Substitutions in a minibinder against the PPIase domain of trigger factor

The FKBP-type PPIase domain of trigger factor from Roseobacter denitrificans poses a problem of mixed chemistry. Its aromatic and aliphatic side chains lie beside acidic residues and exposed backbone, so a binder must cover nonpolar surface while offering partners to the polar groups it shields from water. All structures and outcomes described here are computed predictions, plausible but untested by measurement.

Target sequence: GDQIVMDFLGKVDGEAFDGGAAEDYPLVLGSNSFIPGFEEQLVGVKAGEEKAVTVTFPENYQAENLAGKEAVFECTVKEVKKPVPA

Starting minibinder, 93 residues: SRLDKLLKTLKKKVQLPKKEYKDNPSELAFENIELAVDYIKRKRDEKKALAFIGFMLRYGAIRHLEQSKDERLKEVFPIIIDFIQAIIDELEQ

Computed backbone of the complex, before any changes:
């Protein structure tokens, strides 16, 4: 359940793909909201850590230019926030 | 704007089930979508990146719909998916 804030840069075959980079993106880990395998590789990261996250987009992915392709996301973790009980 | 209206509606659509389904795995997905809505409102000039994020969120919502055993979530996720698609369409214009 930790929330991270990160920059990411996605690459396919070593080339950044259009729309694959973002800054200050907040992601709740464990949400199963992204491509399988993405969030799992970020569990336990610390602020300031750089992490390469490798995923394969499902073949039925809506974006045809990515479907079935392996991508590496170069992530820079800027913040880690622990869940706060209600 | 149309984008603002879509974002406002999607945020409302996830806030209610997030509140009702605390401790359900889908609660974290609703929270993540809410954070993404706020992100899109702030970063709206980066439309290609925001559309990419939309595609990833749409895929995740479909996974939650397919795996859910809760009939109430089977009514909620299709609506969420449709709004995410509408936001993607607006971002790609």
């Amino acid at each position: 359940g930790d929330q991270i804030v990160m920059d990411f840069l996605g690459k396919v075959d070593g080339e950044a793909f259009d729309g694959g980079a973002a800054e200050d993106y907040p992601l709740v880990l464990g949400s199963n909201s992204f491509i399988p395998g993405f969030e799992e590789q970020l569990v336990g990261v610390k602020a300031g850590e750089e992490k390469a996250v490798t995923v394969t987009f499902p073949e039925n992915y809506q974006a045809e230019n990515l479907a079935g392709k392996e991508a590496v996301f170069e992530c820079t973790v800027k913040e880690v926030k622990k869940p706060v009980p209600a | 704007s149309r984008l603002d209206k879509l974002l406002k509606t999607l945020k409302k659509k996830v806030q209610l089930p997030k509140k009702e389904y605390k401790d359900n795995p889908s609660e974290l997905a609703f929270e993540n979508i809410e954070l993404a809505v706020d992100y899109i409102k702030r970063k709206r000039d980066e439309k290609k990146a925001l559309a990419f994020i939309g595609f990833m969120l749409r895929y995740g919502a479909i996974r939650h719909l397919e795996q859910s055993k809760d009939e109430r979530l089977k009514e909620v996720f299709p609506i969420i998916i449709d709004f995410i698609q509408a936001i993607i369409d607006e971002l790609e214009q």

The binder meets the site mainly through its second and third helices. Each mutant is compared with the parent, the best design so far, and residues belong to the binder unless assigned to the target.

The first mutant combines Y39G and K43N. Y39 lies along target E23 to P26 and hydrogen bonds to the E23 backbone, while the loop residue K43 forms a salt bridge with target D24. Predicted affinity turns out far lower. G39 only grazes target P26, and N43 target E23. Losing the ring and the charge pair together probably leaves this strand poorly held.

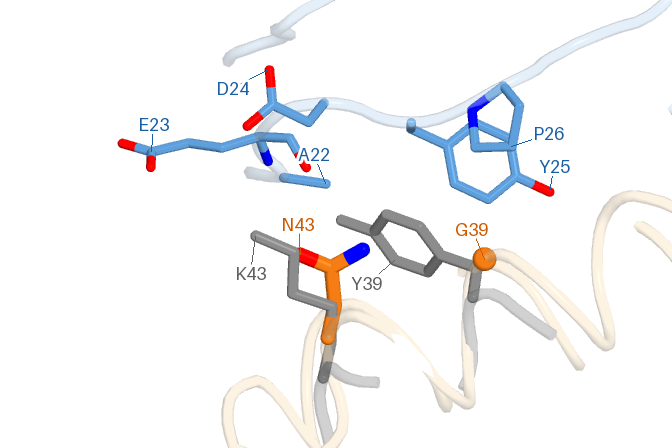
Y39G and K43N beside target E23 to P26, with old side chains gray, new ones orange and target residues blue. Throughout, dashed lines are the polar contacts of just the one model drawn; the discussion ignores those that don't recur across predictions.

A36I and H64Y follow. A36 scarcely reaches target Y25, and H64 hydrogen bonds to the backbone of target S31 and N32. Set against the parent, the mutant is computed to bind much more weakly. I36 adds little contact, and Y64 rests on target N32 without the hydrogen bonds. Either those lost bonds or crowding at position 36 could be responsible.

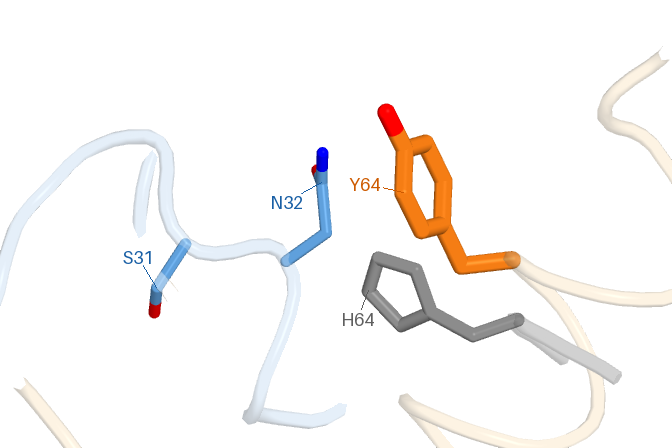
H64Y beside target S31 and N32.

In the mutant carrying E31Q and R58L, the original glutamate lies against target V28 and the arginine hydrogen bonds to target Q62. The modeled complex suggests that the pair loosens binding. Q31 keeps its contact, but L58 hardly reaches target Q62, which also loses its hydrogen bond from Q85. Leaving that amide without these partners is a plausible cost.

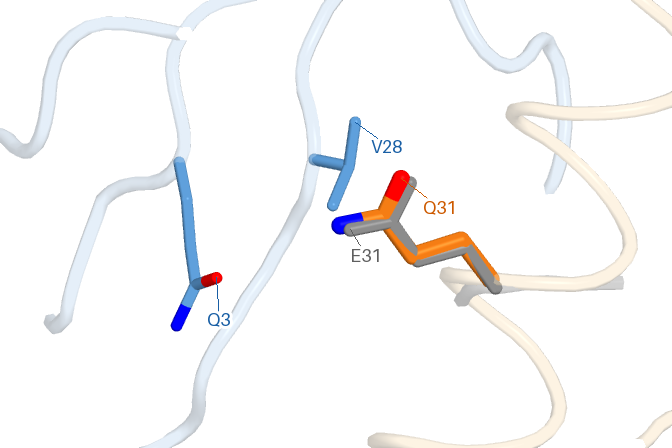
E31Q near target Q3 and V28.

A36V and K43R enlarge the alanine near target Y25 and the lysine paired with target D24. The predicted result is a loss of binding relative to the parent. V36 now contacts target Y25 and R43 keeps the salt bridge, yet Y39 no longer packs against target E23, and H64 loses its bond to the target N32 backbone. The extra bulk may shift the binder on the site.

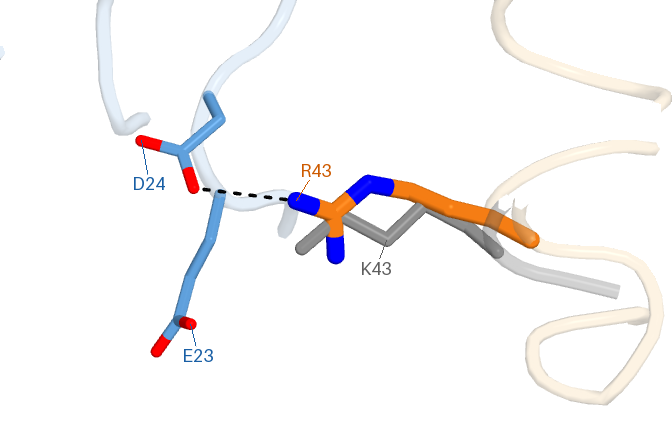
K43R beside target E23 and D24.

K48L and Y59V both alter the third helix, where K48 forms a salt bridge with target D18 and Y59 covers target I35, P36, P58 and Y61. With these substitutions, the binder is expected to bind less strongly. L48 touches target D18 without pairing its charge, V59 misses both prolines, and M56 and R58 lose hydrogen bonds. Both substitutions probably contribute.

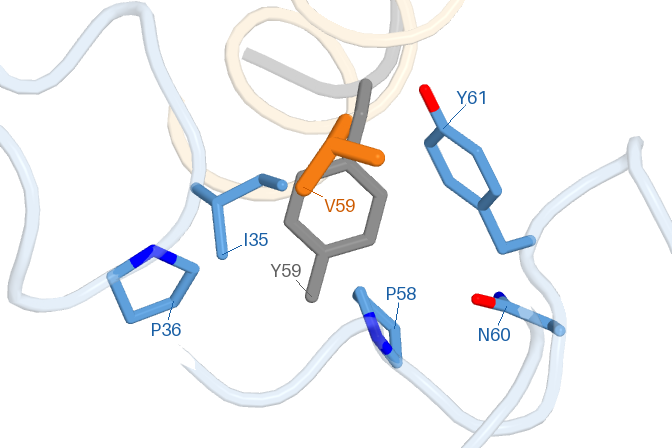
Y59V among target I35, P36, P58 and Y61.

Y39H and K43E again replace the tyrosine on the target's E23 to P26 strand and the lysine at target D24. Computed affinity turns out much lower. H39 packs only against target Y25, and E43 lies just within reach of target E23. A carboxylate beside these acidic residues is likely to be repelled, although its effect cannot be separated here from that of the histidine.

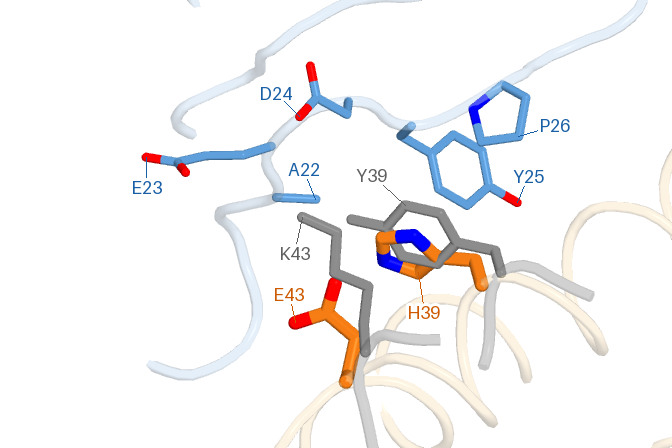
Y39H and K43E beside target E23 to P26.

R58L is then made alone, replacing the arginine that hydrogen bonds to target Q62. Compared with the parent, predicted binding is far worse. Leucine contacts the glutamine but cannot hydrogen bond to it, and H64 loses its hold on target N32, despite a new backbone bond between G60 and target S33. This supports a need for a polar partner at position 58, though the contacts do not explain why the loss is larger than with E31Q present.

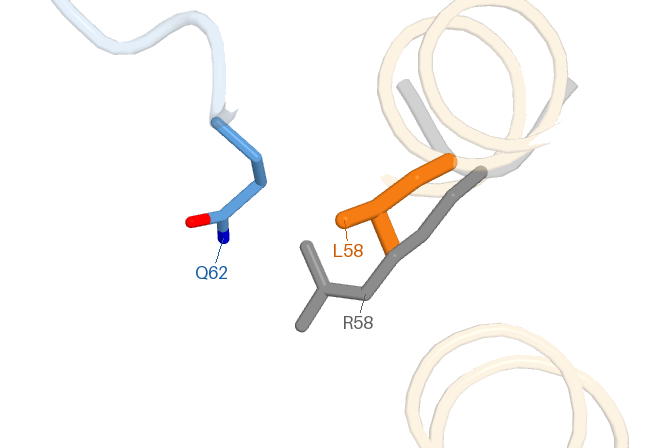
R58L beside target Q62.

The next mutant pairs R42I with F55Q. R42 only brushes target D24, while F55 lies against target Y61 and Q62. The modeled complex suggests tighter binding, and this mutant becomes the parent. I42 has no lasting target contact, whereas Q55 stays against target Q62 and makes a backbone hydrogen bond with it, as the bond from Q85 disappears. A polar residue may suit this loop better than a ring, but neither substitution is tested alone.

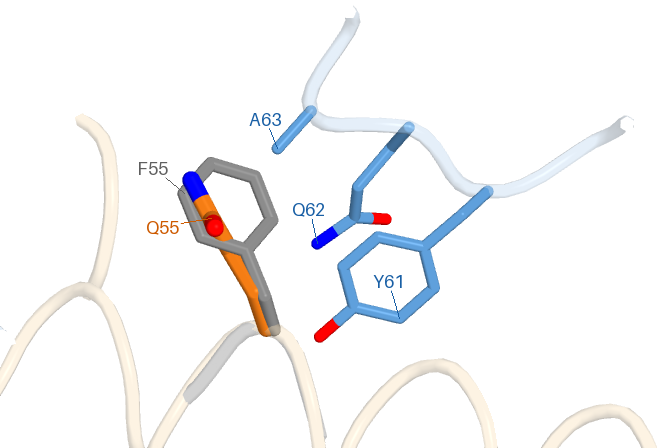
F55Q beside target Y61, Q62 and A63.

K43H and G60N are added to this design. K43 still pairs with target D24, and G60 has only fleeting contact with target N32 and S33. The predicted result is a gain in binding over the parent, so both are carried forward. H43 gives up the salt bridge, which is therefore dispensable in this setting. N60 fits against target N32 and S33 and hydrogen bonds to the backbone of target S33 and F34. An amide satisfying exposed backbone is the likelier source of the gain, though it is not isolated.

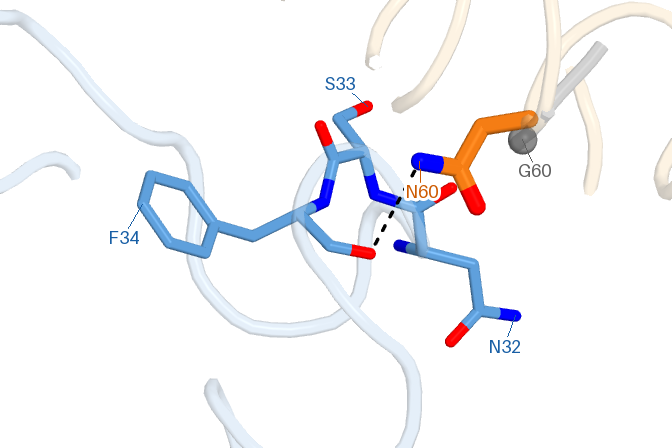
G60N beside target N32, S33 and F34.

A29F replaces a second-helix alanine that scarcely meets target S31 and S33. So substituted, the binder is expected to bind more strongly, and it becomes the parent. The ring lies against target S33, and binder N32 gains contact with target L27. Phenylalanine probably fills space that alanine leaves open at this edge.

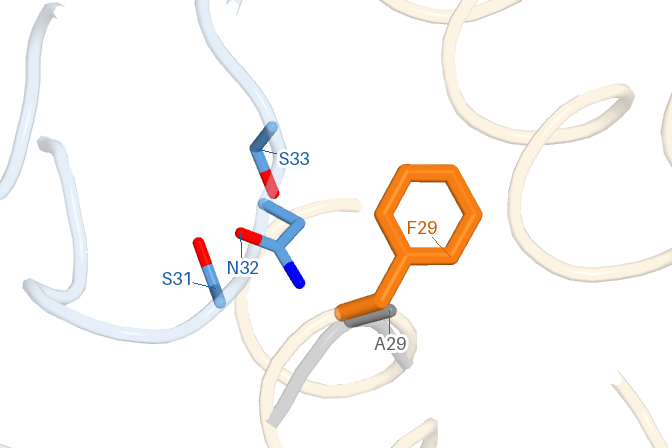
A29F beside target S31, N32 and S33.

Y39H is now combined with M56L. Y39 retains its hold on target E23 to P26, while M56 contacts target F34 and I35 and makes a backbone hydrogen bond with target Y61. Predicted affinity is essentially unchanged, and the parent is kept. H39 packs against target Y25 and P26 and hydrogen bonds to the target D24 backbone, while L56 contacts target F34, I35 and Y61. Histidine can apparently supply both a ring and a backbone bond in this background.

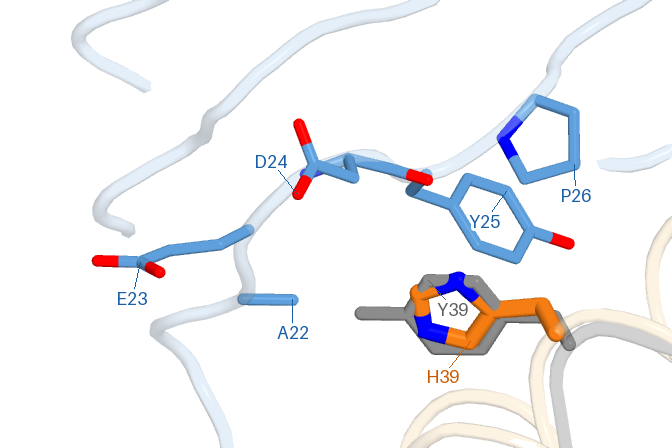
Y39H beside target E23 to P26.

E34M changes a second-helix glutamate with no persistent target contact. Measured against the parent in the model, predicted binding is worse. Methionine makes no persistent contact either, so the interface contacts do not explain the loss.

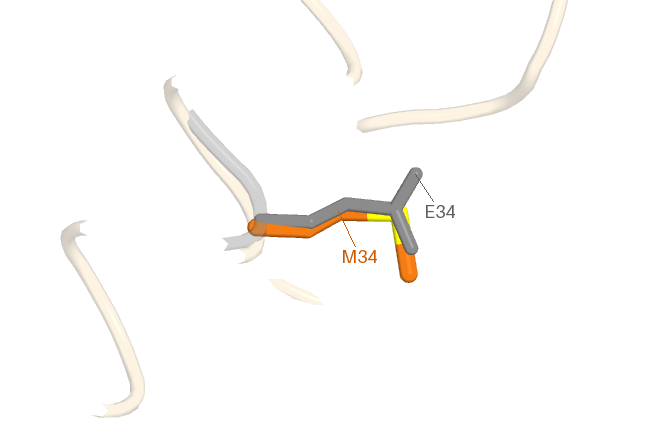
E34M, with no target residue close enough to be drawn.

Y21F and M56L alter a loop tyrosine that makes no stable target contact and the methionine on target F34 and I35. The modeled complex suggests little change in binding, and neither is retained. F21 also stays clear of the target, and L56 again covers target F34, I35 and Y61, so the nonpolar contact seems preserved.

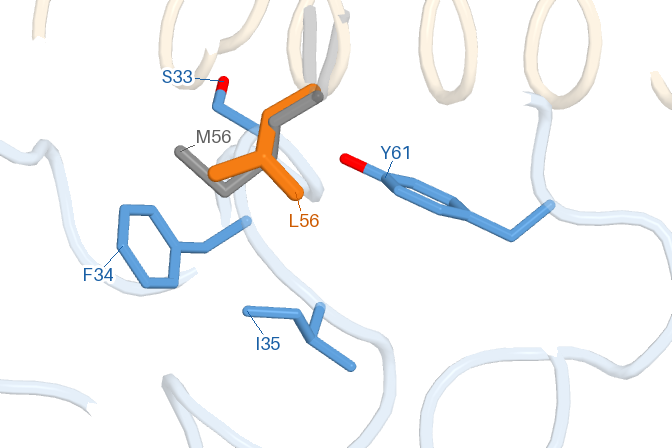
M56L among target F34, I35 and Y61.

M56L alone replaces the same methionine, with its nonpolar contacts and backbone bond to target Y61. The computed result is approximate parity with the parent, which stands. Leucine trades the hydrogen bond for packing against target Y61, suggesting that either hydrophobic side chain serves. By extension, the accompanying Y39H and Y21F each appear roughly neutral.

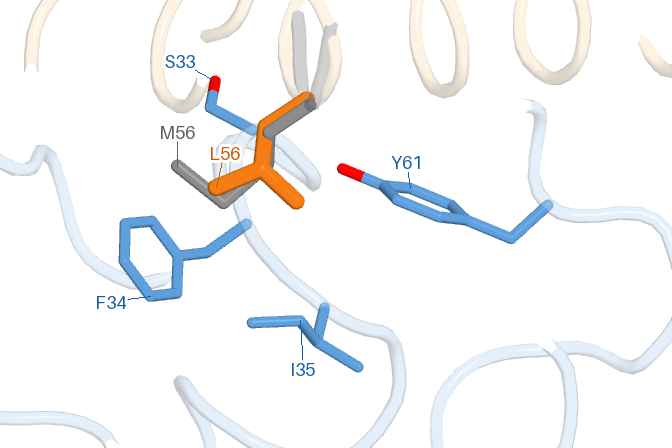
M56L alone, beside target S33, F34, I35 and Y61.

N32A and A36G shorten side chains in the second helix. Binder N32 contacts target L27, V28 and S33 and hydrogen bonds to the V28 backbone, while A36 lightly touches target Y25. This mutant is expected to bind less strongly. A32 keeps only glancing contacts and G36 none that last. The missing amide is a likely cause, and glycine may also destabilize the helix.

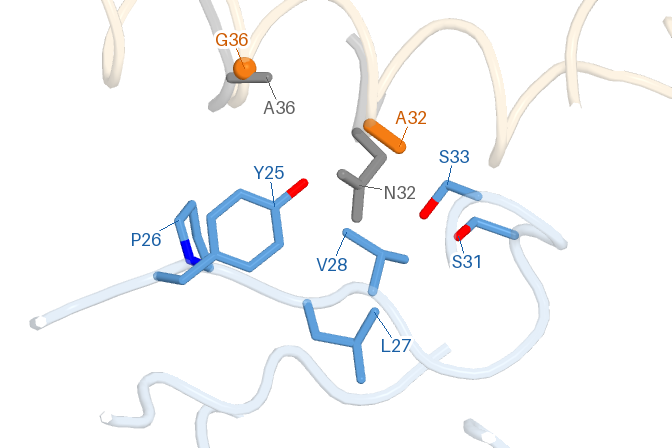
N32A and A36G near target Y25, L27, V28 and S33.

R63N replaces a third-helix arginine resting on target P36. Predicted affinity turns out about the same, and the parent is retained. N63 has no sustained target contact, which suggests that the arginine contributes little in this design.

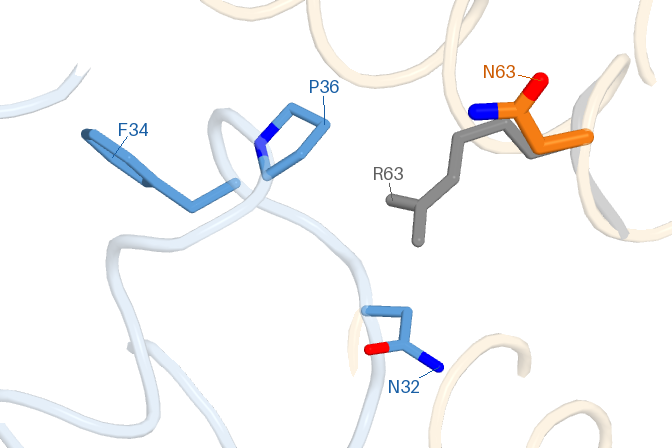
R63N near target N32, F34 and P36.

N32T and Y39H replace the residues that hydrogen bond to the backbone of target V28 and E23, respectively. Relative to the parent, computed binding is far worse. T32 bonds to target S31 instead and leaves target L27 and V28, while H39 touches target Y25 and P26 without a backbone bond. Since Y39H is tolerated alongside M56L, the threonine is the stronger suspect, though the substitutions may compound each other.

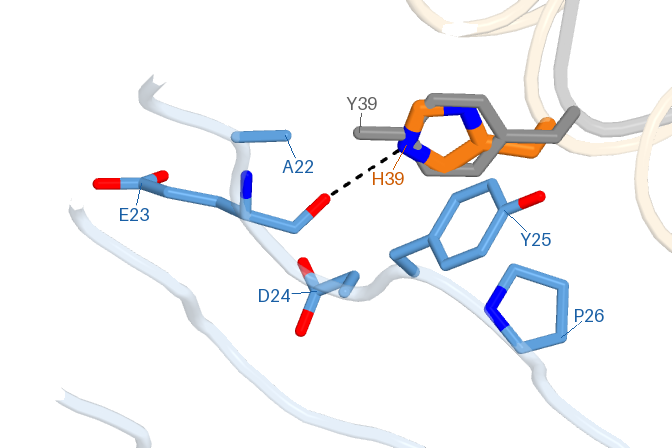
Y39H, from the mutant also carrying N32T, beside target E23 to P26.

The best design overall carries A29F, R42I, K43H, F55Q and G60N. It is predicted to bind far better than the starting design, and its interface is modeled with confidence.

Final sequence: SRLDKLLKTLKKKVQLPKKEYKDNPSELFFENIELAVDYIKIHRDEKKALAFIGQMLRYNAIRHLEQSKDERLKEVFPIIIDFIQAIIDELEQ

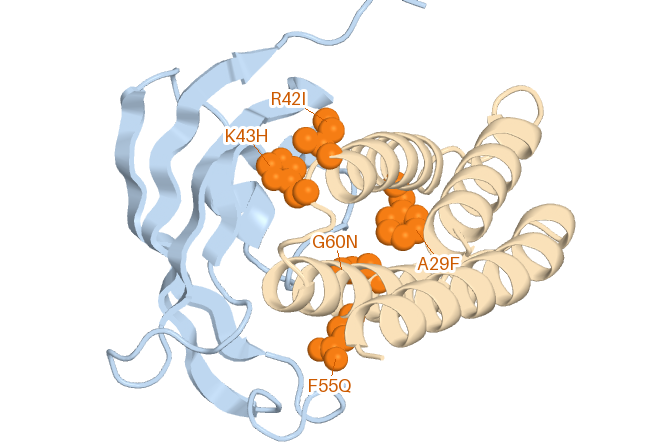
The final complex, with the target pale blue, the binder pale orange and side chains that differ from the start as orange spheres.

For this target, the predictions favor nonpolar cover flanked by hydrogen bonds to exposed backbone. F52, never varied, sits among target F8, F17, F57, L66 and F73. Beside it, the models favor methionine or leucine at 56, tyrosine at 59 over the target's prolines, and phenylalanine at 29 against target S33. Position 39 appears to need a ring that can bond to the target strand, with tyrosine more dependable than histidine. The preferred polar contacts are asparagine at 32 and 60 and histidine at 64 for target backbone, arginine at 58 and perhaps glutamine at 55 for target Q62, and lysine at 48 for target D18, although several of these preferences rest on paired substitutions. Position 63 and the salt bridge at 43 seem to matter less. The predictions argue against leucine at 58 and methionine at 34 and, more tentatively, against an acid at 43, replacing the alanine at 36, or trading a backbone hydrogen bond at 32 or 64 for packing alone.